Engineer: This site on the bacterial antitoxin HigA mixes hydrophobic side chains with charged ones, many of them acidic, across helices and loops. How does a binder cover the greasy parts while accommodating the polar groups beside them?

The target sequence is: MQNMTKSTRKRSEPLHPRLIKSAAEHDRALARVEELFTAKPGTAEGDELELWLLLIGAYESKEFPIDLPDPIEAIRFRMEQGNLKQKDLVPIFGSKGKVSEVLNGKRELSLTMIRNLVNQLGIPAEVLLQQRTAKMSPSLSE

The starting minibinder, 75 residues long, is: MNKEYKRLIGVIKRLIKMVNNSDDVEVKRKNHSQAIAVTFYLFKRIKKEPDPEAKKILDELDAQLMEILQELLKQ

Co-folded model of the target and the binder:
């Protein structure tokens, strides 16, 4: 009893990751990742999965660089999605004046505001903290 | 469905799978944040060139991403 593993056809299924240079190759790489979804770390399939994810990320960064959203844009998007008005953000920011200042980019987010935005609007902290000015705790002059 | 939208939906689904199968909090947070980024980008694209099928799928994925965030906050 021989366990023919995956390939039942001679379609030259490339099992080794390689640079992605076209949309068609990107589509095939995504399909391969889906096949490897449950591969365990430390196995050949797990290693293949990790390599594909790196290569896919490199292609996507070059072909359509999609950065984390701007913090204010993310807040406004969640307001629109939830049909929230500025008055609904007062519990998050503390006052109507602070809401206006934050949304217009005139006030930086405090740690308390960030915690409330994460918990109540579902905005990842990484999005809210991506500015390098270290609003939480500037430990050095960097 | 628009072919580019279908591809980006695939990217979001892959990122969600990576979050759900990882034990490393940093890996979870990074992949979750990237999934949010792609989701926001795709919402903006669909707003300009509508695709109701893609919009419905994207709304469902966004809901999953919000649930994932709540689960991450409990850890």
């Amino acid at each position: 009893m021989q366990n023919m593993t995956k390939s039942t056809r001679k379609r030259s299924e490339p099992l080794h990751p390689r640079l992605i240079k076209s949309a068609a190759e990107h589509d095939r790489a995504l399909a391969r990742v889906e096949e490897l979804f449950t591969a365990k770390p430390g196995t050949a399939e797990g290693d293949e999965l990790e390599l594909w994810l790196l290569l896919i990320g490199a292609y996507e960064s070059k072909e359509f660089p999609i950065d984390l959203p701007d913090p204010i844009e993310a807040i406004r998007f969640r307001m629109e999605q939830g049909n929230l008005k500025q008055k609904d953000l007062v519990p998050i920011f503390g006052s109507k004046g602070k809401v206006s200042e934050v949304l217009n980019g005139k006030r930086e987010l405090s740690l308390t505001m960030i915690r409330n935005l994460v918990n109540q609007l579902g905005i990842p902290a990484e999005v809210l903290l991506q500015q390098r000015t270290a609003k939480m705790s500037p430990s050095l002059s960097e | 469905m628009n072919k580019e939208y279908k591809r980006l939906i695939g990217v979001i689904k892959r990122l969600i799978k990576m979050v759900n199968n990882s034990d490393d909090v940093e890996v979870k947070r990074k992949n979750h944040s990237q999934a949010i980024a792609v989701t926001f980008y795709l919402f903006k694209r669909i707003k300009k060139e509508p695709d109701p099928e893609a919009k419905k799928i994207l709304d469902e994925l966004d809901a999953q991403l919000m649930e994932i965030l709540q689960e991450l906050l409990k850890q």

Analyst: We can compare variants one at a time, each against the current lead. All structures and binding effects here are computational predictions, with no experimental measurements behind them.

Engineer: What does p.Arg14Glu do, in the binder's first helix?

Analyst: It is predicted to impair binding severely. Arg14 lies against the target's Leu30 and Leu53 and forms a salt bridge with its Glu60. With glutamate there, the binder has no reliably predicted placement. Repulsion from Glu60 is a plausible cause, though there are no new contacts to inspect.

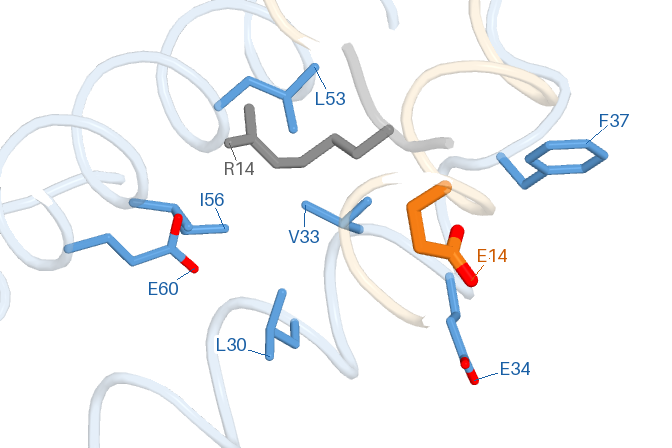
The p.Arg14Glu site, with the old side chain in gray, the new one in orange, and target residues including Leu30, Leu53 and Glu60 in blue. Here and below, any dashes link polar atoms that lie close in one sampled model; the text counts only contacts that most of the models share.

Engineer: And p.Ser33Trp, in the second helix?

Analyst: That variant comes out behind in the prediction, so the starting design stays. Serine hydrogen-bonds to the target's Glu126, whereas tryptophan rests against its Leu68 and Pro124. The large, rigid ring may fit too awkwardly to repay the lost contact.

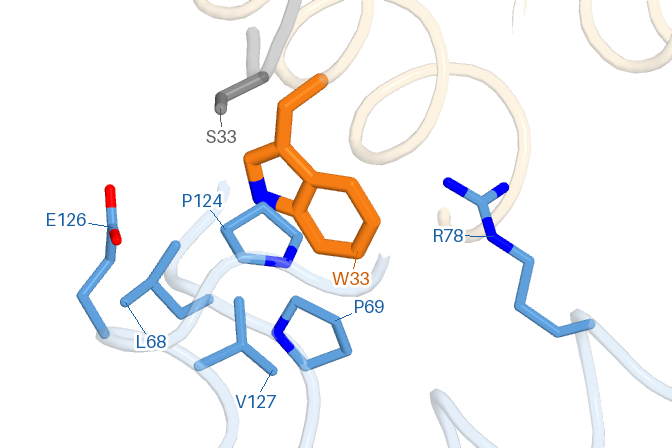
The p.Ser33Trp site with target Leu68, Pro124 and Glu126.

Engineer: What about p.Ser33Leu?

Analyst: The modelled interface improves greatly, and this becomes the current lead. Leucine also gives up the hydrogen bond and reaches the target's Leu68 and Pro124, but it stays in contact with Glu126. I infer that this patch suits a medium-sized hydrophobic side chain, which covers more than serine without tryptophan's bulk.

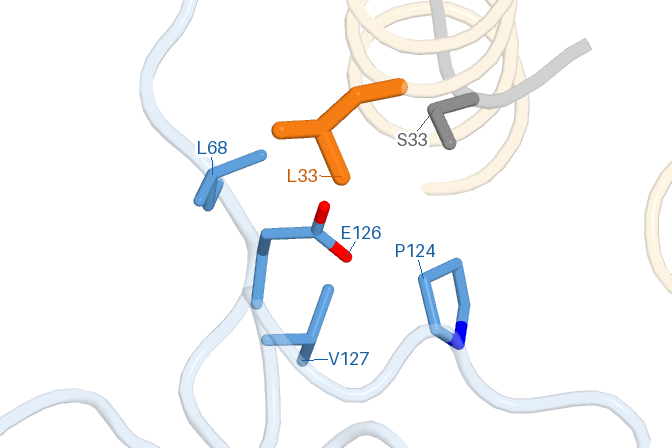
Target Leu68, Pro124, Glu126 and Val127 around p.Ser33Leu.

Engineer: With Leu33 in place, how does p.Arg14Gln fare?

Analyst: It is predicted to bind about as well, and is not kept. Glutamine still touches the target's Leu30 but loses Leu53, Ile56 and the Glu60 salt bridge. Elsewhere, binder Asp59 gains a hydrogen bond to target Gln81. The bridge thus seems dispensable, suggesting that glutamate's problem is its negative charge.

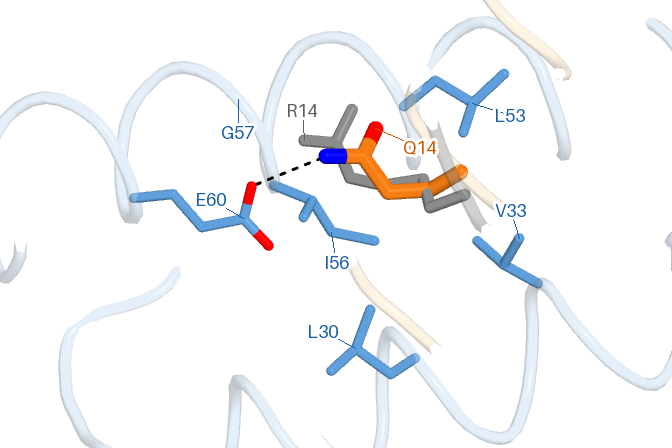
The p.Arg14Gln site with target Leu30, Leu53, Ile56 and Glu60.

Engineer: What happens with p.Leu69His, in the third helix?

Analyst: This mutation is predicted to improve binding, and it joins Leu33 in the current lead. Leucine lies along the target's Gly122, Ile123 and Pro124. Histidine keeps Gly122 and hydrogen-bonds to the backbone of Val118. Satisfying a backbone group near a helix end may explain the gain, but other contacts shift too: binder Asp59 bonds to target Gln81, binder Met66 reaches Gly122, and binder Leu73 leaves Val118.

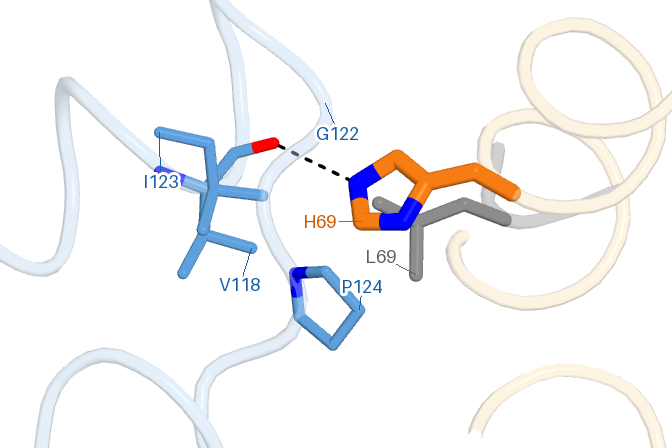
Target Val118, Gly122, Ile123 and Pro124 around p.Leu69His.

Engineer: Back in the first helix, what about p.Arg14Tyr?

Analyst: The modelled interface deteriorates. Of arginine's target partners, Leu30, Leu53, Ile56 and Glu60, tyrosine retains only Leu53, and binder Arg7 also loses target Ala23. Since glutamine is tolerated without the salt bridge, the stiff aromatic ring probably fits this surface poorly.

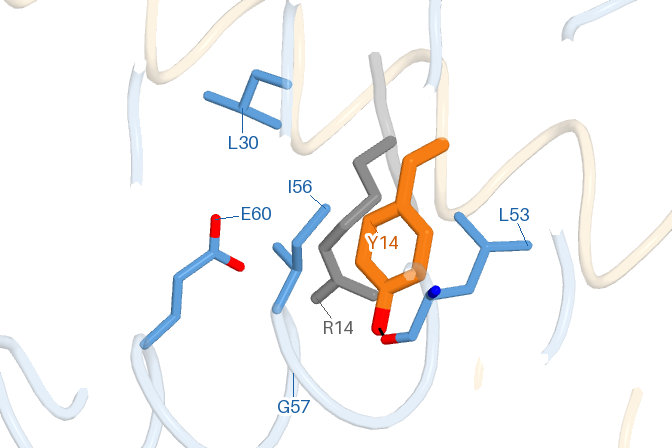
The p.Arg14Tyr site with target Leu30, Leu53, Ile56 and Glu60.

Engineer: How does p.Gly10Trp compare, one helical turn earlier?

Analyst: It comes out level in the prediction. Glycine only grazes the target's Leu30, while tryptophan reaches its Glu34, and binder Lys17 gains a hydrogen bond to the backbone of target Phe37. However, binder Arg7 loses target Ala23 and its salt bridge to Asp27, and binder Leu8 loses target Phe64. These changes may cancel out, and Gly10 stays.

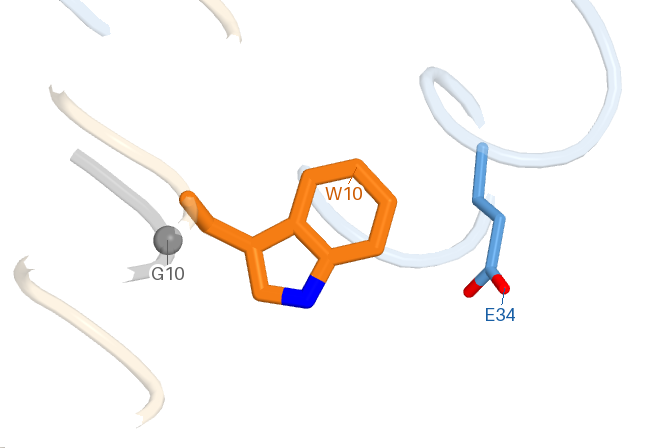
The p.Gly10Trp site beside target Glu34.

Engineer: And p.Lys17Arg, further along that helix?

Analyst: Predicted binding is essentially unchanged, so lysine remains. Both side chains lean on the target's Phe37, and arginine adds a salt bridge with its Glu34. Pairing charges means partly stripping them of water, which may offset the attraction here.

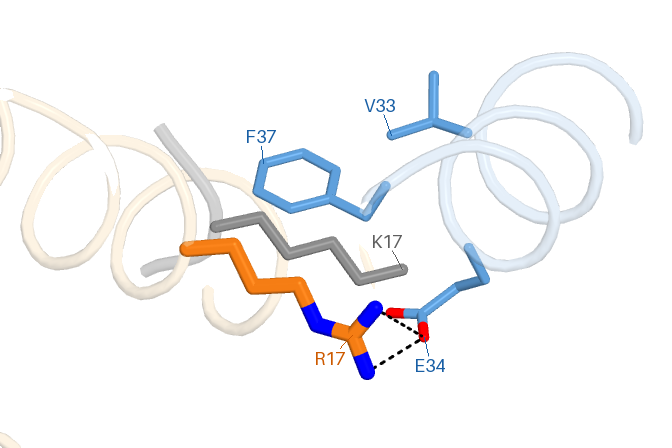
Target Val33, Glu34 and Phe37 around p.Lys17Arg.

Engineer: What does p.Ala37Phe do in the second helix?

Analyst: That variant is predicted to bind far worse. Phenylalanine touches the target's Leu68 just as alanine does, gaining no new partner, while binder Leu33 loses Leu68 and binder Arg7 loses target Ala23. Alanine probably lets the helix sit close to the target's loop, where a ring would wedge them apart.

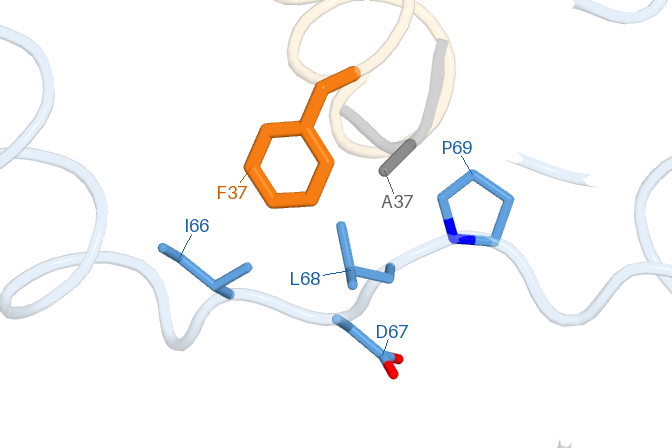
The p.Ala37Phe site with target Ile66, Asp67, Leu68 and Pro69.

Engineer: What about p.Met66Val, in the third helix?

Analyst: The prediction hardly moves, and the current lead stands. Methionine reaches the target's Arg78 and Gly122, while the shorter valine only brushes Arg78. Those methionine contacts apparently contribute little.

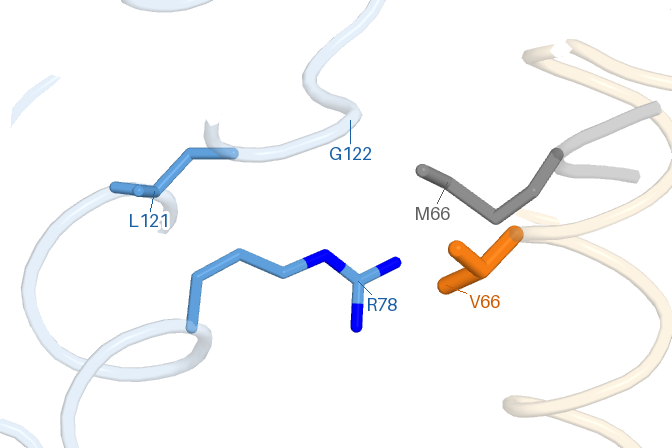
Target Arg78, Leu121 and Gly122 around p.Met66Val.

Engineer: How does p.Phe40Ile fare, in the second helix?

Analyst: It ties with the current lead in the prediction. Phenylalanine sits among the target's Pro69, Ala74, Phe77 and Arg78, and isoleucine keeps all but Arg78. Binder Lys44 also settles against target Glu73, and binder Lys55 and Asp62 hydrogen-bond to target Gln81. An aromatic ring seems optional here, though Phe40 is retained.

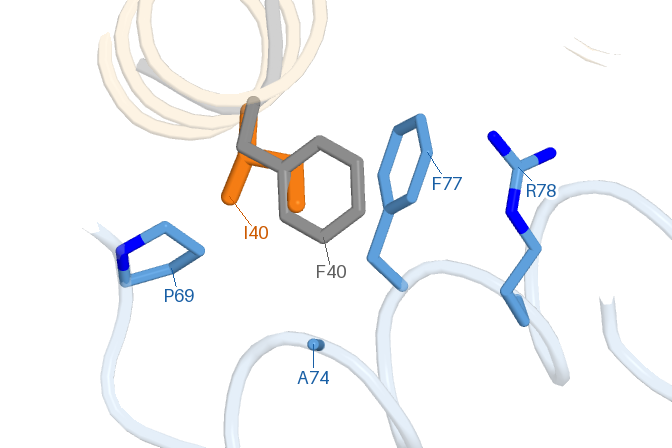
The p.Phe40Ile site with target Pro69, Ala74, Phe77 and Arg78.

Engineer: And p.Phe40Val?

Analyst: Modelled binding is again about the same. Valine keeps the target's Pro69 and Phe77, trading Ala74 and Arg78 for Glu73. Among other shifts, binder Gln34 bonds to the backbone of target Ile66, and binder His69 reaches target Ile123. Such adjustments may compensate for the smaller side chain, but the mutation is not carried forward.

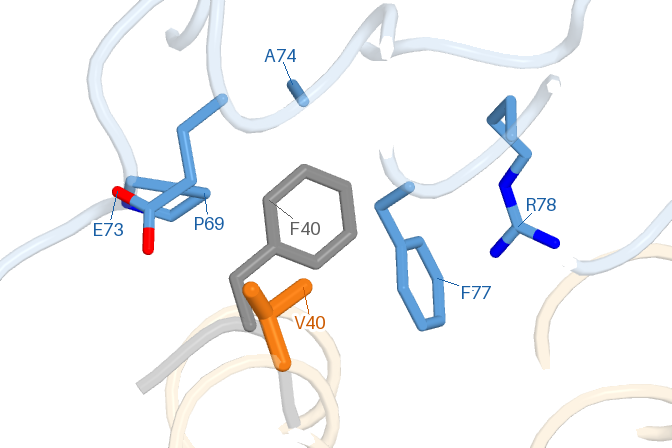
Target Pro69, Glu73, Ala74 and Phe77 around p.Phe40Val.

Engineer: What happens with p.Val11Arg, in the first helix?

Analyst: It comes out ahead in the prediction, so the current lead now carries Arg11, Leu33 and His69. Valine simply rests against the target's Glu60. Arginine keeps that contact, adds a salt bridge to it, and hydrogen-bonds to the backbone of target Phe64. Its long stem and charged tip plausibly suit this acidic spot beside a loop. Contacts also shift along the helix: binder Arg7 and Leu8 let go of Phe64, while binder Arg14 gains target Val33, and binder Lys17 gains target Leu53 and a bond to the Phe37 backbone.

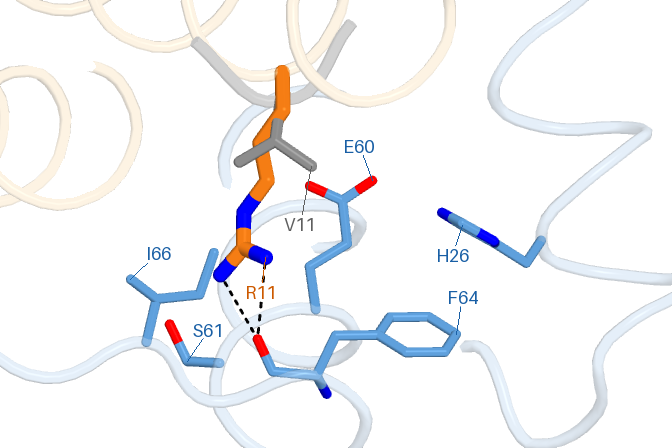
The p.Val11Arg site with target His26, Glu60, Ser61 and Phe64.

Engineer: How about p.Asp59Ser, in the third helix?

Analyst: It makes no appreciable difference to predicted binding, and Asp59 stays. Aspartate hydrogen-bonds to the target's Gln81, which serine scarcely reaches. Water may replace that bond at little cost.

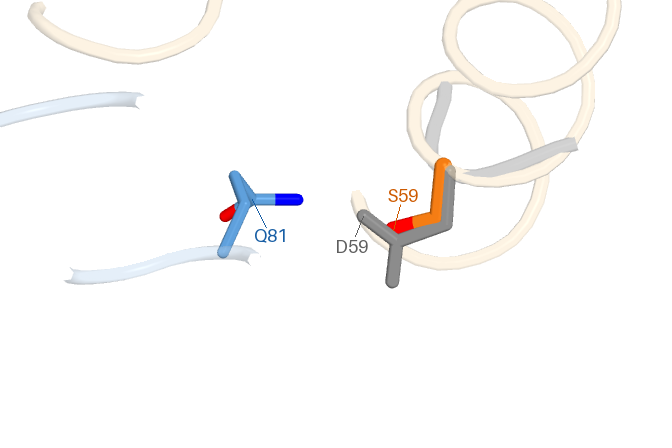
The p.Asp59Ser site beside target Gln81.

Engineer: What does p.Phe40Tyr do?

Analyst: The modelled interface holds steady, leaving the current lead as it is. Tyrosine contacts the target's Pro69, Glu73 and Phe77, giving up Ala74 and Arg78. Nearby, binder Phe43 moves from target Gln81 to Glu80, and binder Asp62 picks up Phe77 and Gln81. Every side chain tried at position 40 preserves contact with Pro69 and Phe77, which may be what matters.

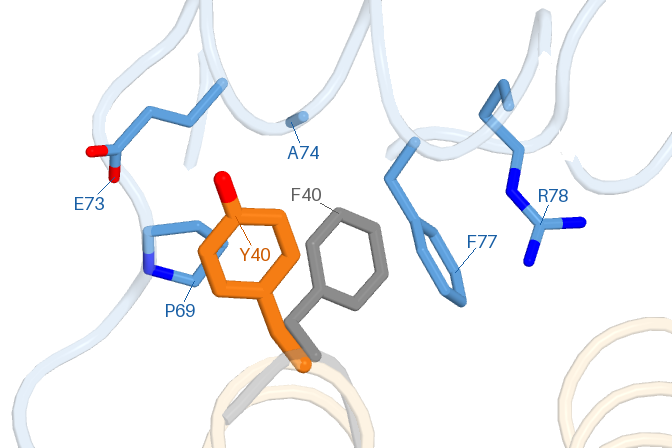
Target Pro69, Glu73, Phe77 and Arg78 around p.Phe40Tyr.

Engineer: And p.Gln34Phe, also in the second helix?

Analyst: It is predicted to bind neither better nor worse, and is set aside. Glutamine hydrogen-bonds to the backbone of target Ile66, whereas phenylalanine finds no lasting partner. Binder Arg11 gains a bond to the backbone of target Glu60, binder Asp62 reaches target Phe77, and binder Phe40 loses target Arg78. The glutamine's bond appears either minor or replaceable.

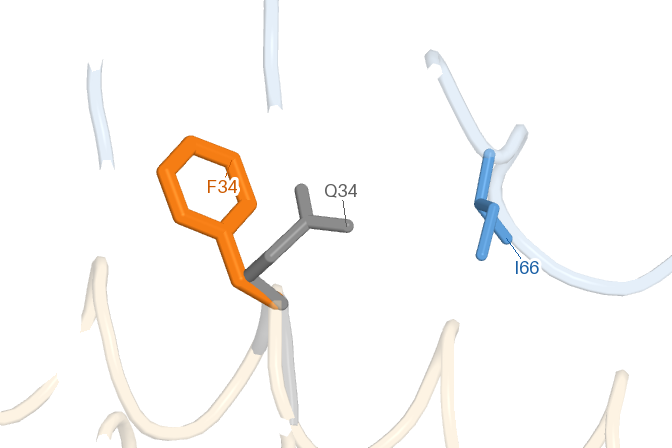
The p.Gln34Phe site beside target Ile66.

Engineer: How does p.Met66Tyr compare?

Analyst: The two are on a par in the prediction, so methionine stays. In the current lead it touches only the target's Gly122, and tyrosine does the same. As with valine, side-chain size seems to matter little here.

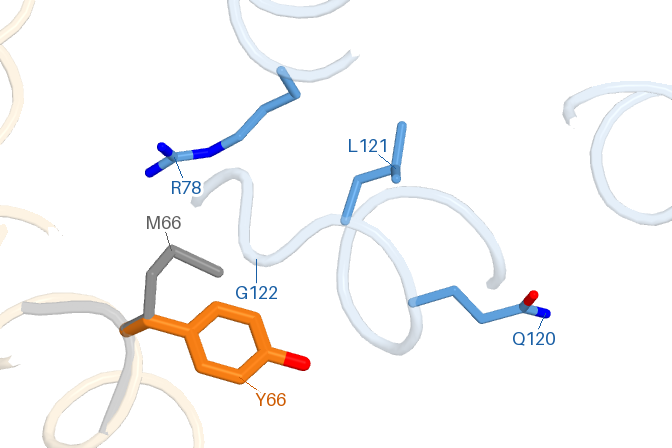
Target Arg78, Gln120, Leu121 and Gly122 around p.Met66Tyr.

Engineer: Which design is best overall?

Analyst: The one carrying p.Val11Arg/p.Ser33Leu/p.Leu69His. It is predicted to bind far better than the start, with a confidently modelled interface.

Its sequence is: MNKEYKRLIGRIKRLIKMVNNSDDVEVKRKNHLQAIAVTFYLFKRIKKEPDPEAKKILDELDAQLMEIHQELLKQ

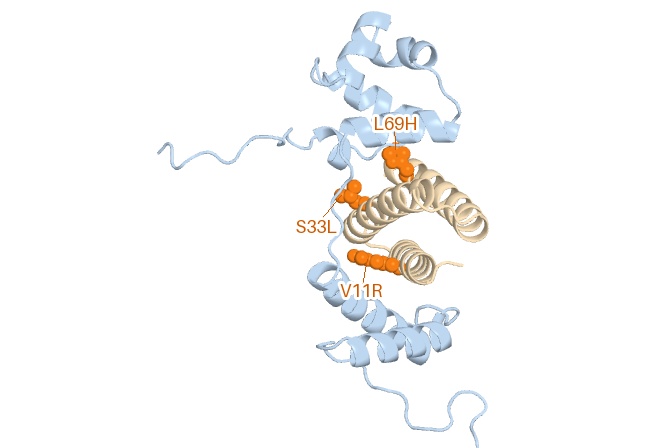
The whole final complex, with the target in pale blue, the binder in pale orange, and the side chains of p.Val11Arg/p.Ser33Leu/p.Leu69His as orange spheres.

Engineer: So what does this target want from a binder?

Analyst: The predictions favor a closely fitted hydrophobic center flanked by polar contacts. On the binder's second helix, that means leucine at 33 against target Leu68 and Pro124, with a small alanine at 37. Position 40 covers target Pro69 and Phe77 with either an aromatic or a branched aliphatic side chain. On the flanks, they favor arginine at 11 for target Glu60 and the Phe64 backbone, and histidine at 69 for the backbone of target Val118. Position 14 accepts flexible arginine or glutamine.

They disfavor glutamate or tyrosine at binder position 14, tryptophan at 33 and phenylalanine at 37. The mutations tried at 10, 17, 34, 59 and 66 change little, so an extra contact or salt bridge does not by itself mean better predicted binding.